# Substitutions in an antibody Fv against an Rrf2 family regulator

## The starting design

The starting design is an antibody Fv modelled against a largely helical surface of an Rrf2 family transcriptional regulator from Bacteroidota.

Target: MFSKACKYAINAMTYIATLPKERDRVGLKEISKEINSPEAFTAKILQVLVKDHLLTSIKGPNGGFMMRGKSEEIFLGQIVEAIDGDVLFTGCALGLEHCNGHHPCAVHHKFKAIRDHLAGMLMTTSLKEVAFGINNGTNFLRS

Starting Fv: VH: QVQLVQSGAEVKKPGASVKVSCKAFGYNFTSGKMHWVRQAPGQGLEWVGWIKPEDGETNYAQKFQGRVTMTRDTSISTAYMELSRLRSDDTAVYYCARPYGDAKNLAIWGQGTMVTVSS VL: DIQMTQSPSSVSASVGDRVTIACRASESIKHLLNWYQQRPGKAPQLLIYAAILLHSGVPSRFSGSGSGTDFTLTINSLQPEDFATYYCQQYRSSTFTFGGGTKLEIK

Predicted complex (target, then binder):
């Protein structure tokens, strides 16, 4: 349902949200290792999140990435929109082309209903809710 | 089953203060935020601000900065909005409202409290 | 603050009609828009969140569309109980703002 980049973006943001309060930033190498994604690919993902104002990038030898705002203010659907654009609201979650030439069919209406339920979950689930489950040991980041 | 019950109507003189209460039932009161929204007679909805019951953090609309104070008492699952230095244009129905969880769609509304400011 | 402009301010329509209400934001709010219905003498009720998603229990004749700055609420096959005022509200910023409302009168 999600692109590979979107899955890594959610995992990266969730990892940053689980960090203890005394850590104000985290570097690319640590994020890449934690989410099990190549550094170059991870760097590209993190810069998209910075461009969409979900992260702040700090340059220099003590630089890294930090959340821009509180984890309860960021919804999973915002991360999906930053990486994959409008797909939750207009596109096909199976990765089909978003062409204007598509004709609606009976399957299209059933698929829209499923997409809308997924979008609803993603737009009402905060990053804090996900991070809380990981920090107290009831959930895990996907490995 | 989730319900917000507000205090009764109030009549105040200009210059006075009013404190409206909103008691929550059927959910974890410290989860999320409680919003306040007002509506003058025949007018639209106007957001006043929110309080986070967990820690008492507040965020007020600029128009009300310096005149509104939001508080809560978690032991009785009750939020409060106090508006001071009342003017006749503060006459309105004041609603408390909240989403489920951390969402920002106001799904649950109190019945409203009419506050009338007249000399 | 992000300003929300609704049009029209009022509309008269008959039962069975299709009604469209517009809402415009002063800057992009992506999909972070709610629609509320307020019947006379009642508290507002959530209709639509995230611009397009129906709140639980809302009839399917209601639909939302749009993103960015331009949004619409559509009521298909208008019913007598739909006589109400409708408000949009953005939640992109930490300060919520409502549109001015659209009063729907049933002929």
């Amino acid at each position: 349902m999600f692109s590979k980049a979107c899955k890594y973006a959610i995992n990266a943001m969730t990892y940053i949200a689980t960090l203890p309060k005394e850590r104000d930033r985290v570097g690319l190498k640590e994020i890449s290792k934690e989410i099990n994604s190549p550094e170059a690919f991870t760097a590209k993902i993190l810069q998209v999140l910075v461009k969409d104002h979900l992260l702040t990038s700090i340059k220099g030898p003590n630089g890294g990435f930090m959340m821009r705002g509180k984890s309860e203010e960021i919804f999973l659907g915002q991360i999906v929109e930053a990486i994959d654009g409008d797909v939750l609201f207009t596109g096909c979650a199976l990765g089909l082309e978003h062409c204007n030439g598509h004709h609606p069919c009976a399957v299209h209406h059933k698929f829209k209903a499923i997409r809308d339920h997924l979008a609803g979950m993603l737009m009402t689930t905060s990053l804090k809710e996900v991070a809380f489950g990981i920090n107290n040991g009831t959930n895990f980041l996907r490995s | 089953q989730v319900q917000l019950v507000q205090s009764g109507a109030e009549v105040k003189k200009p210059g006075a203060s009013v404190k409206v209460s909103c008691k929550a039932f059927g959910y974890n009161f410290t989860s999320g935020k409680m919003h306040w929204v007002r509506q003058a007679p025949g007018q639209g909805l106007e957001w006043v601000g929110w309080i986070k019951p967990e820690d008492g953090e507040t965020n007020y609309a600029q128009k009300f900065q310096g005149r509104v104070t939001m508080t809560r008492d978690t032991s009785i699952s009750t939020a409060y909005m106090e508006l001071s230095r009342l003017r006749s244009d503060d006459t309105a129905v004041y609603y408390c409202a909240r989403p489920y969880g951390d969402a920002k769609n106001l799904a649950i509304w109190g019945q409203g409290t009419m506050v009338t400011v007249s000399s | 603050d992000i300003q929300m402009t609704q049009s029209p301010s009022s509309v008269s329509a008959s039962v069975g009609d299709r009604v469209t209400i517009a809402c415009r934001a002063s800057e992009s709010i992506k999909h972070l828009l709610n629609w509320y219905q307020q019947r006379p003498g009642k508290a507002p009720q959530l209709l639509i969140y995230a611009a397009i998603l129906l709140h639980s229990g809302v009839p399917s004749r209601f639909s939302g569309s749009g993103s960015g700055t331009d949004f619409t609420l559509t009521i298909n096959s208008l019913q007598p109980e739909d006589f109400a005022t409708y408000y949009c509200q953005q939640y992109r910023s930490s300060t919520f703002t409502f549109g001015g409302g659209t009063k729907l009168e049933i002929k």

Every structure and effect on binding here is computed, so each is a plausible estimate and none is a measurement. Binder residues carry H: for the heavy chain or L: for the light chain, and target residues have no prefix. Numbering runs sequentially along each chain, without an antibody scheme.

The heavy chain meets a charged patch, forming salt bridges from H:K33 to E73, H:K52 to E72, H:E54 to K128 and H:E57 to K70. In CDR-H3, H:D102 hydrogen-bonds to S126, H:A103 rests on T124, and H:K104 lies against F75 while pairing with E73.

In CDR-L1, L:K30 pairs with D52, and L:H31 hydrogen-bonds to E81 and D86 while touching F89. L:Y49, L:A50, L:I52 and L:L53 together cover F89 and the helix face from D116 to T124. This design is the first reference, meaning the best design so far, on which each step builds.

## Step 1: H:D102I

H:D102I is predicted to be strongly deleterious. In the reference, this CDR-H3 aspartate hydrogen-bonds to S126, despite sitting near the like-charged E129. Isoleucine removes the repulsion but cannot make the bond, and the variant has no reliable placement on the target. The polar contact may matter more than the nearby charge. The reference stays.

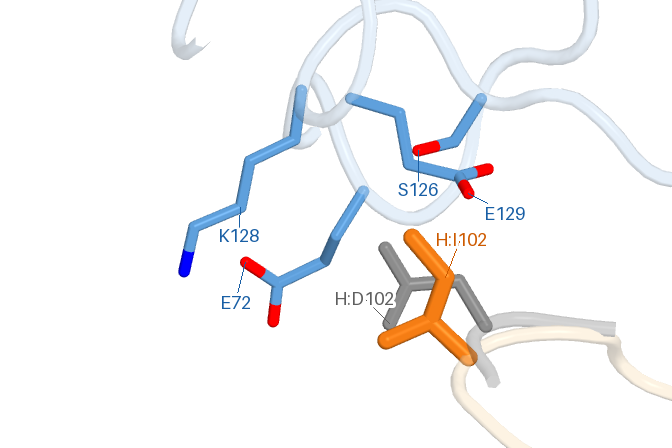
H:D102I beside E72, S126, K128 and E129, with the old side chain gray, the new one orange and target residues blue. In every panel, a dashed line is a polar contact in that particular model; the discussion ignores those that don't recur across predictions.

## Step 2: H:D102S and L:L53Y

Pairing H:D102S with L:L53Y is also predicted to be strongly deleterious, and both are dropped. The pose is too uncertain to give new contacts. Serine is polar but may be too short to reach S126, while tyrosine may crowd the place where the CDR-L2 leucine meets D116 and A119. Either could be responsible.

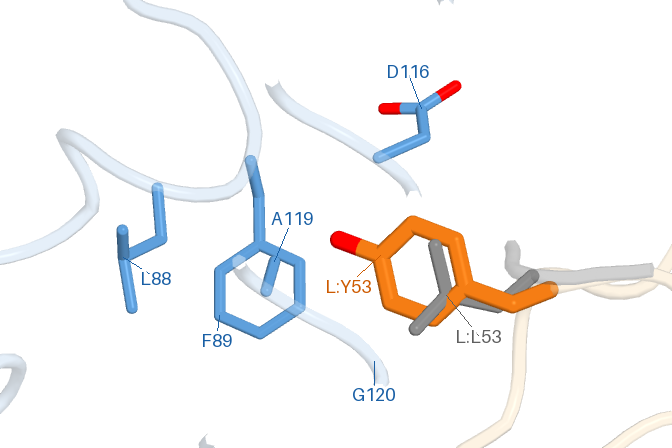
L:L53Y with L88, F89, D116, A119 and G120.

## Step 3: H:A103L and L:A50F

The prediction for H:A103L with L:A50F is strongly deleterious, so the reference stands. The two alanines lie against neighbouring helix residues, T124 and M123 respectively. With both enlarged, no dependable binding arrangement emerges, which suggests limited room over this helix.

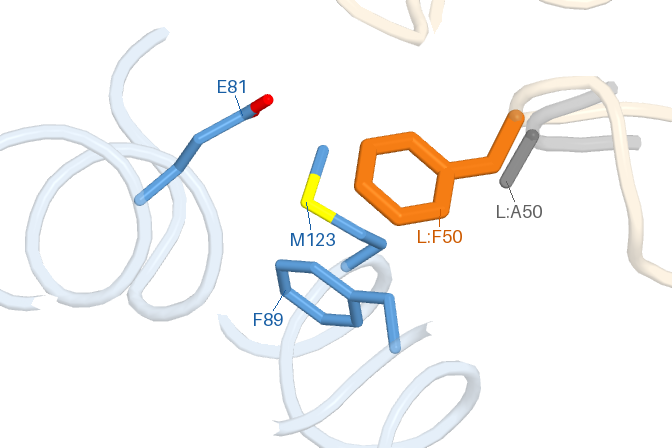
L:A50F with E81, F89 and M123.

## Step 4: H:E54Q

H:E54Q, in CDR-H2, is predicted to be neutral. The glutamate forms a salt bridge with K128, whereas the similarly sized but uncharged glutamine only grazes it. This charge pair apparently contributes little, perhaps because water competes for both partners. The reference keeps H:E54.

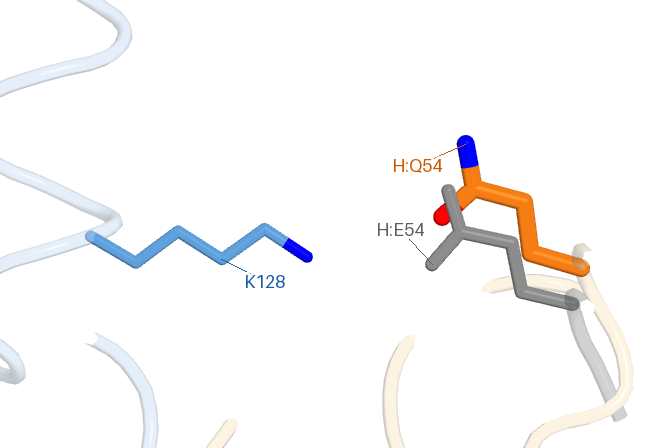
H:E54Q beside K128.

## Step 5: H:P99G and L:H31R

Together, H:P99G and L:H31R are predicted to be beneficial, and the variant becomes the reference. The arginine turns the histidine's hydrogen bonds with E81 and D86 into salt bridges and stays against F89. A long, positive side chain plausibly suits two acids beside an aromatic ring.

Neither H:P99 nor H:G99 contacts the target steadily, though glycine could let CDR-H3 settle differently. H:D102 gains contact with F75 and a backbone hydrogen bond to E129, while L:K30 leaves E81. The gain cannot be assigned to either substitution alone.

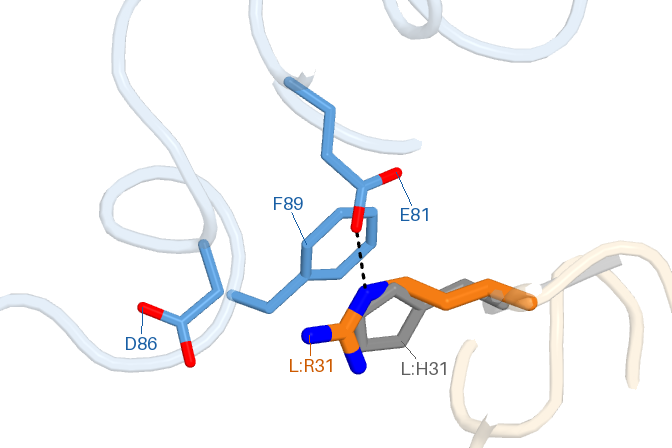
L:H31R with E81, D86 and F89.

## Step 6: H:A103L

On its own, H:A103L is predicted to be deleterious and is not kept. Leucine retains T124 and also reaches F75, and L:R31 adds packing against E81. However, the bridge from H:E54 to K128 disappears, along with two like-charge approaches in CDR-H2. Since losing that bridge is neutral in step 4, a likelier explanation is that the added bulk disturbs how the heavy chain sits.

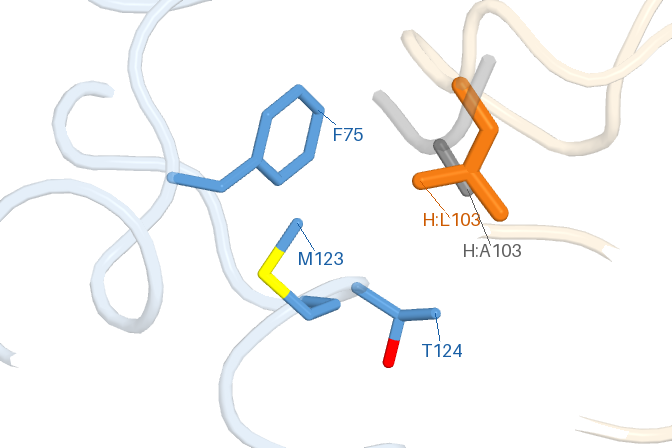
H:A103L with F75, M123 and T124.

## Step 7: L:Y49R and L:L53R

Introducing L:Y49R and L:L53R is predicted to be strongly deleterious. In the reference, the framework tyrosine covers G120 and T124, and the leucine covers D116 and A119. Arginine could in principle pair with D116, but the variant cannot be placed with confidence. Two long, charged side chains probably suit this mostly uncharged stretch poorly. Neither is carried forward.

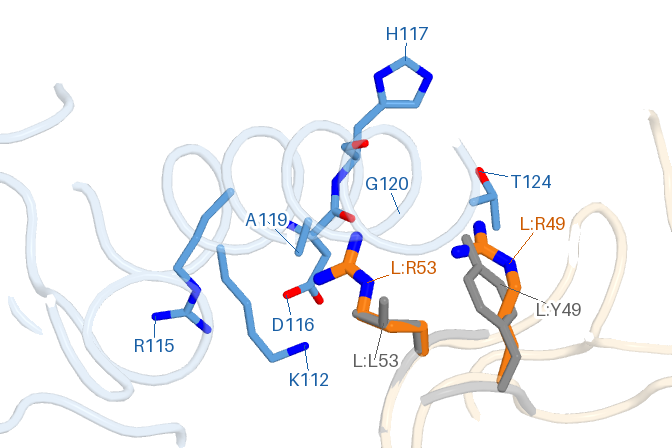
L:L53R and L:Y49R, laid onto the reference pose, with nearby residues including D116, A119, G120 and T124.

## Step 8: H:K104Q

H:K104Q is predicted to be beneficial and enters the reference. Glutamine stays against F75 but gives up the lysine's contacts with E73, including the salt bridge. L:S94 now hydrogen-bonds to E73 and L:K30 to the backbone of D52, while H:D102 loses F75. Because H:K33 already pairs with E73, a second lysine may not repay the cost of shedding its water.

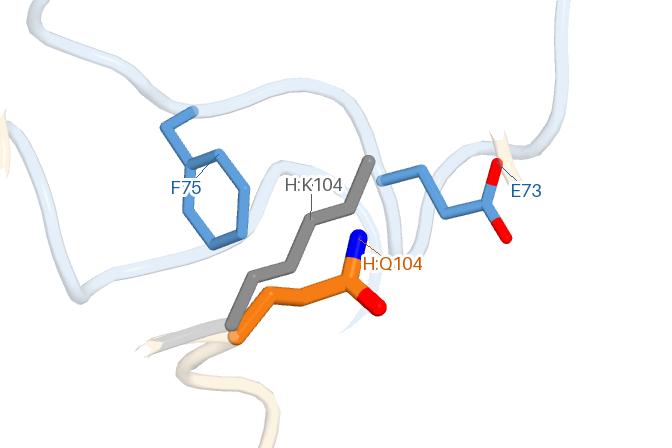
H:K104Q with E73 and F75.

## Step 9: H:K33Y and L:A50W

H:K33Y combined with L:A50W is predicted to be strongly deleterious, leaving the reference unchanged. The CDR-H1 tyrosine loses the salt bridge to E73 and only brushes E72 and E73. The tryptophan extends beyond M123 to Q78 and E81, but the Fv shifts: L:R31 loses F89, L:L53 trades D116 for M123, and L:S94 loses its bond to E73. H:K52 also approaches the like-charged K70. Lost charge, added bulk or both may be at fault.

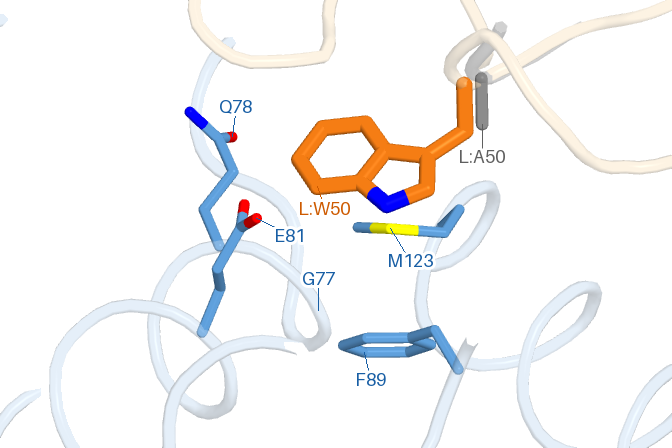
L:A50W with G77, Q78, E81, F89 and M123.

## Step 10: L:Y49L and L:I52T

The pair L:Y49L and L:I52T is predicted to be beneficial, and both join the reference. Leucine gives up the tyrosine's packing against G120 and T124, keeping only faint contact with M123 and T124. Threonine scarcely reaches F89, against which the isoleucine rests. L:L53 now meets F89, while L:R31 loses its bridge to D86. These contacts do not readily explain the gain, although smaller side chains may let CDR-L2 sit more easily.

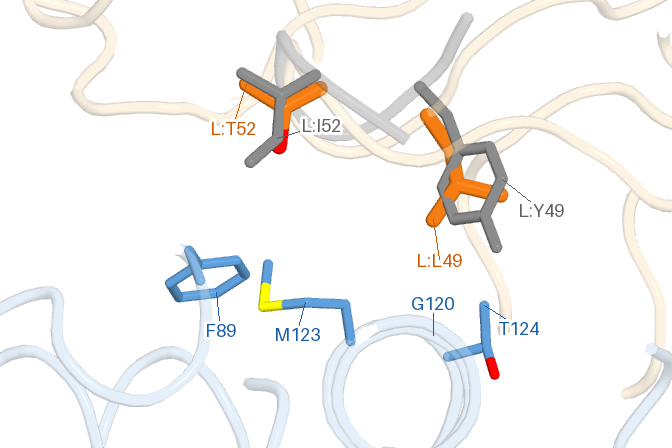
L:Y49L and L:I52T with F89, G120, M123 and T124.

## Step 11: H:S31T

The predicted effect of H:S31T is neutral, and the serine stays. In the reference, this CDR-H1 residue touches N136, whereas threonine makes no lasting target contact. The contact with N136 therefore seems dispensable.

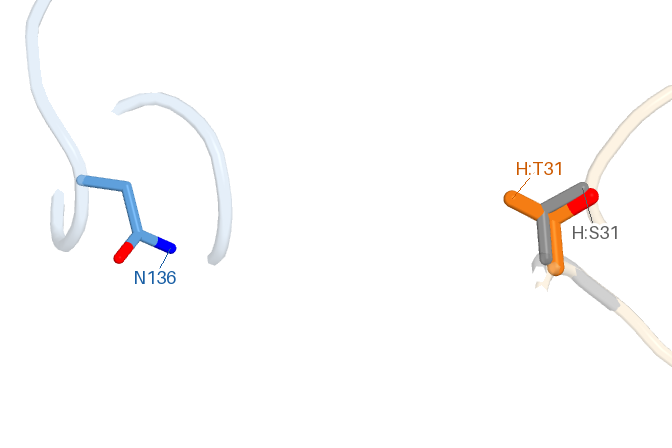
H:S31T beside N136.

## Step 12: H:K33Y and L:R31H

H:K33Y with the reversion L:R31H is predicted to be strongly deleterious, and neither is kept. Tyrosine again forfeits the bridge to E73. Histidine retains F89 but loses M123 and offers E81 a hydrogen bond in place of a salt bridge. L:K30 also loses its bond to the D52 backbone, and L:L32 leaves Q78. Steps 9 and 12 both cast suspicion on H:K33Y, but neither isolates it.

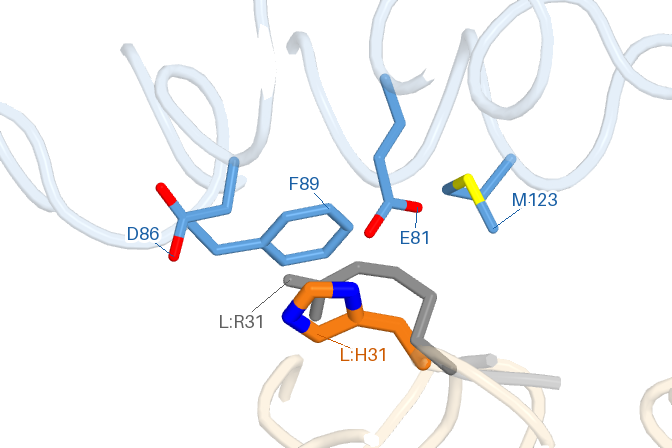
L:R31H with E81, D86, F89 and M123.

## Step 13: H:E57Y and L:S56L

Making H:E57Y and L:S56L together is predicted to be deleterious, so the reference holds. Tyrosine removes a negative charge near E72 but replaces the salt bridge to K70 with a glancing contact. Leucine reaches S143, at the target's C-terminus, where serine has no steady partner. This peripheral contact may be too little to offset the lost bridge.

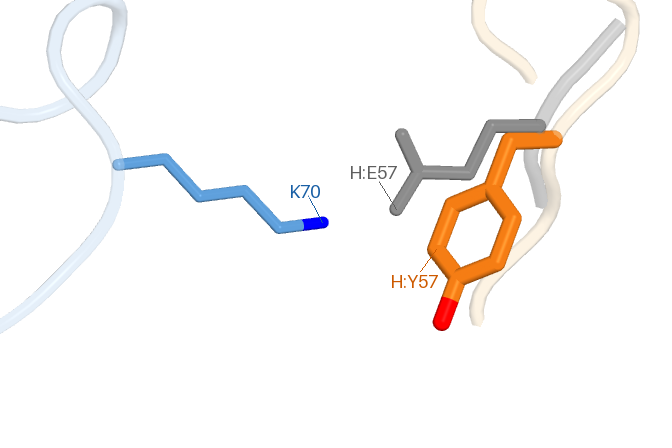
H:E57Y beside K70.

## Step 14: H:N28Q and H:Q104T

H:N28Q plus H:Q104T is predicted to be deleterious and is set aside. The first removes a marginal CDR-H1 contact with N136, and the second preserves contact with F75. The contacts leave the result unexplained, though a branched threonine might fit CDR-H3 less well than glutamine.

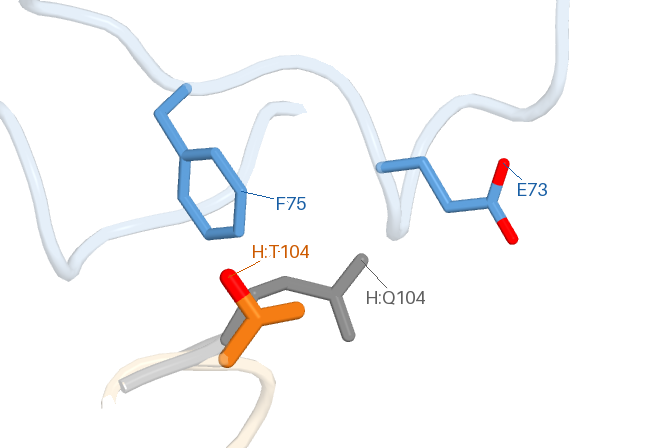
H:Q104T with E73 and F75.

## The final design

The best design is the reference from step 10, carrying H:P99G, H:K104Q, L:H31R, L:Y49L and L:I52T. Relative to the start, this set is predicted to be strongly beneficial, and the interface is modelled with confidence.

Final Fv: VH: QVQLVQSGAEVKKPGASVKVSCKAFGYNFTSGKMHWVRQAPGQGLEWVGWIKPEDGETNYAQKFQGRVTMTRDTSISTAYMELSRLRSDDTAVYYCARGYGDAQNLAIWGQGTMVTVSS VL: DIQMTQSPSSVSASVGDRVTIACRASESIKRLLNWYQQRPGKAPQLLILAATLLHSGVPSRFSGSGSGTDFTLTINSLQPEDFATYYCQQYRSSTFTFGGGTKLEIK

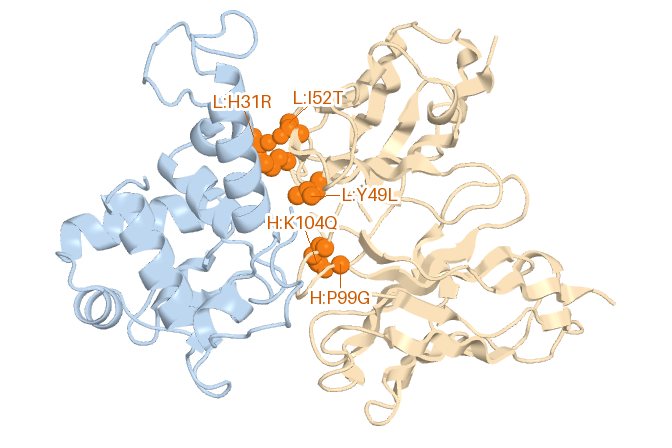
The final complex, with the target pale blue, the binder pale orange and side chains that differ from the start as orange spheres.

## What this target wants

The predictions favor matched charges at selected sites: H:K33 against E73, H:E57 against K70 and L:R31 against E81, although the evidence for each comes from paired substitutions. The bridges from H:K52 to E72 and L:K30 to D52 persist but are untested. Some charges appear unnecessary, since glutamine does as well as H:E54 and better than H:K104.

In CDR-H3, the predictions favor aspartate at H:102 to bond with S126, a small alanine at H:103 over T124, and glutamine at H:104 against F75. Around F89 and the helix from D116 to T124, they favor modest, uncharged side chains: L:L49, L:A50, L:T52 and L:L53.

The changes to avoid are added bulk or arginines over that helix, a hydrophobic replacement for H:D102, and probably tyrosine in place of the charged partners of E73 and K70. On this surface, a larger side chain can touch more of the target and still weaken predicted binding.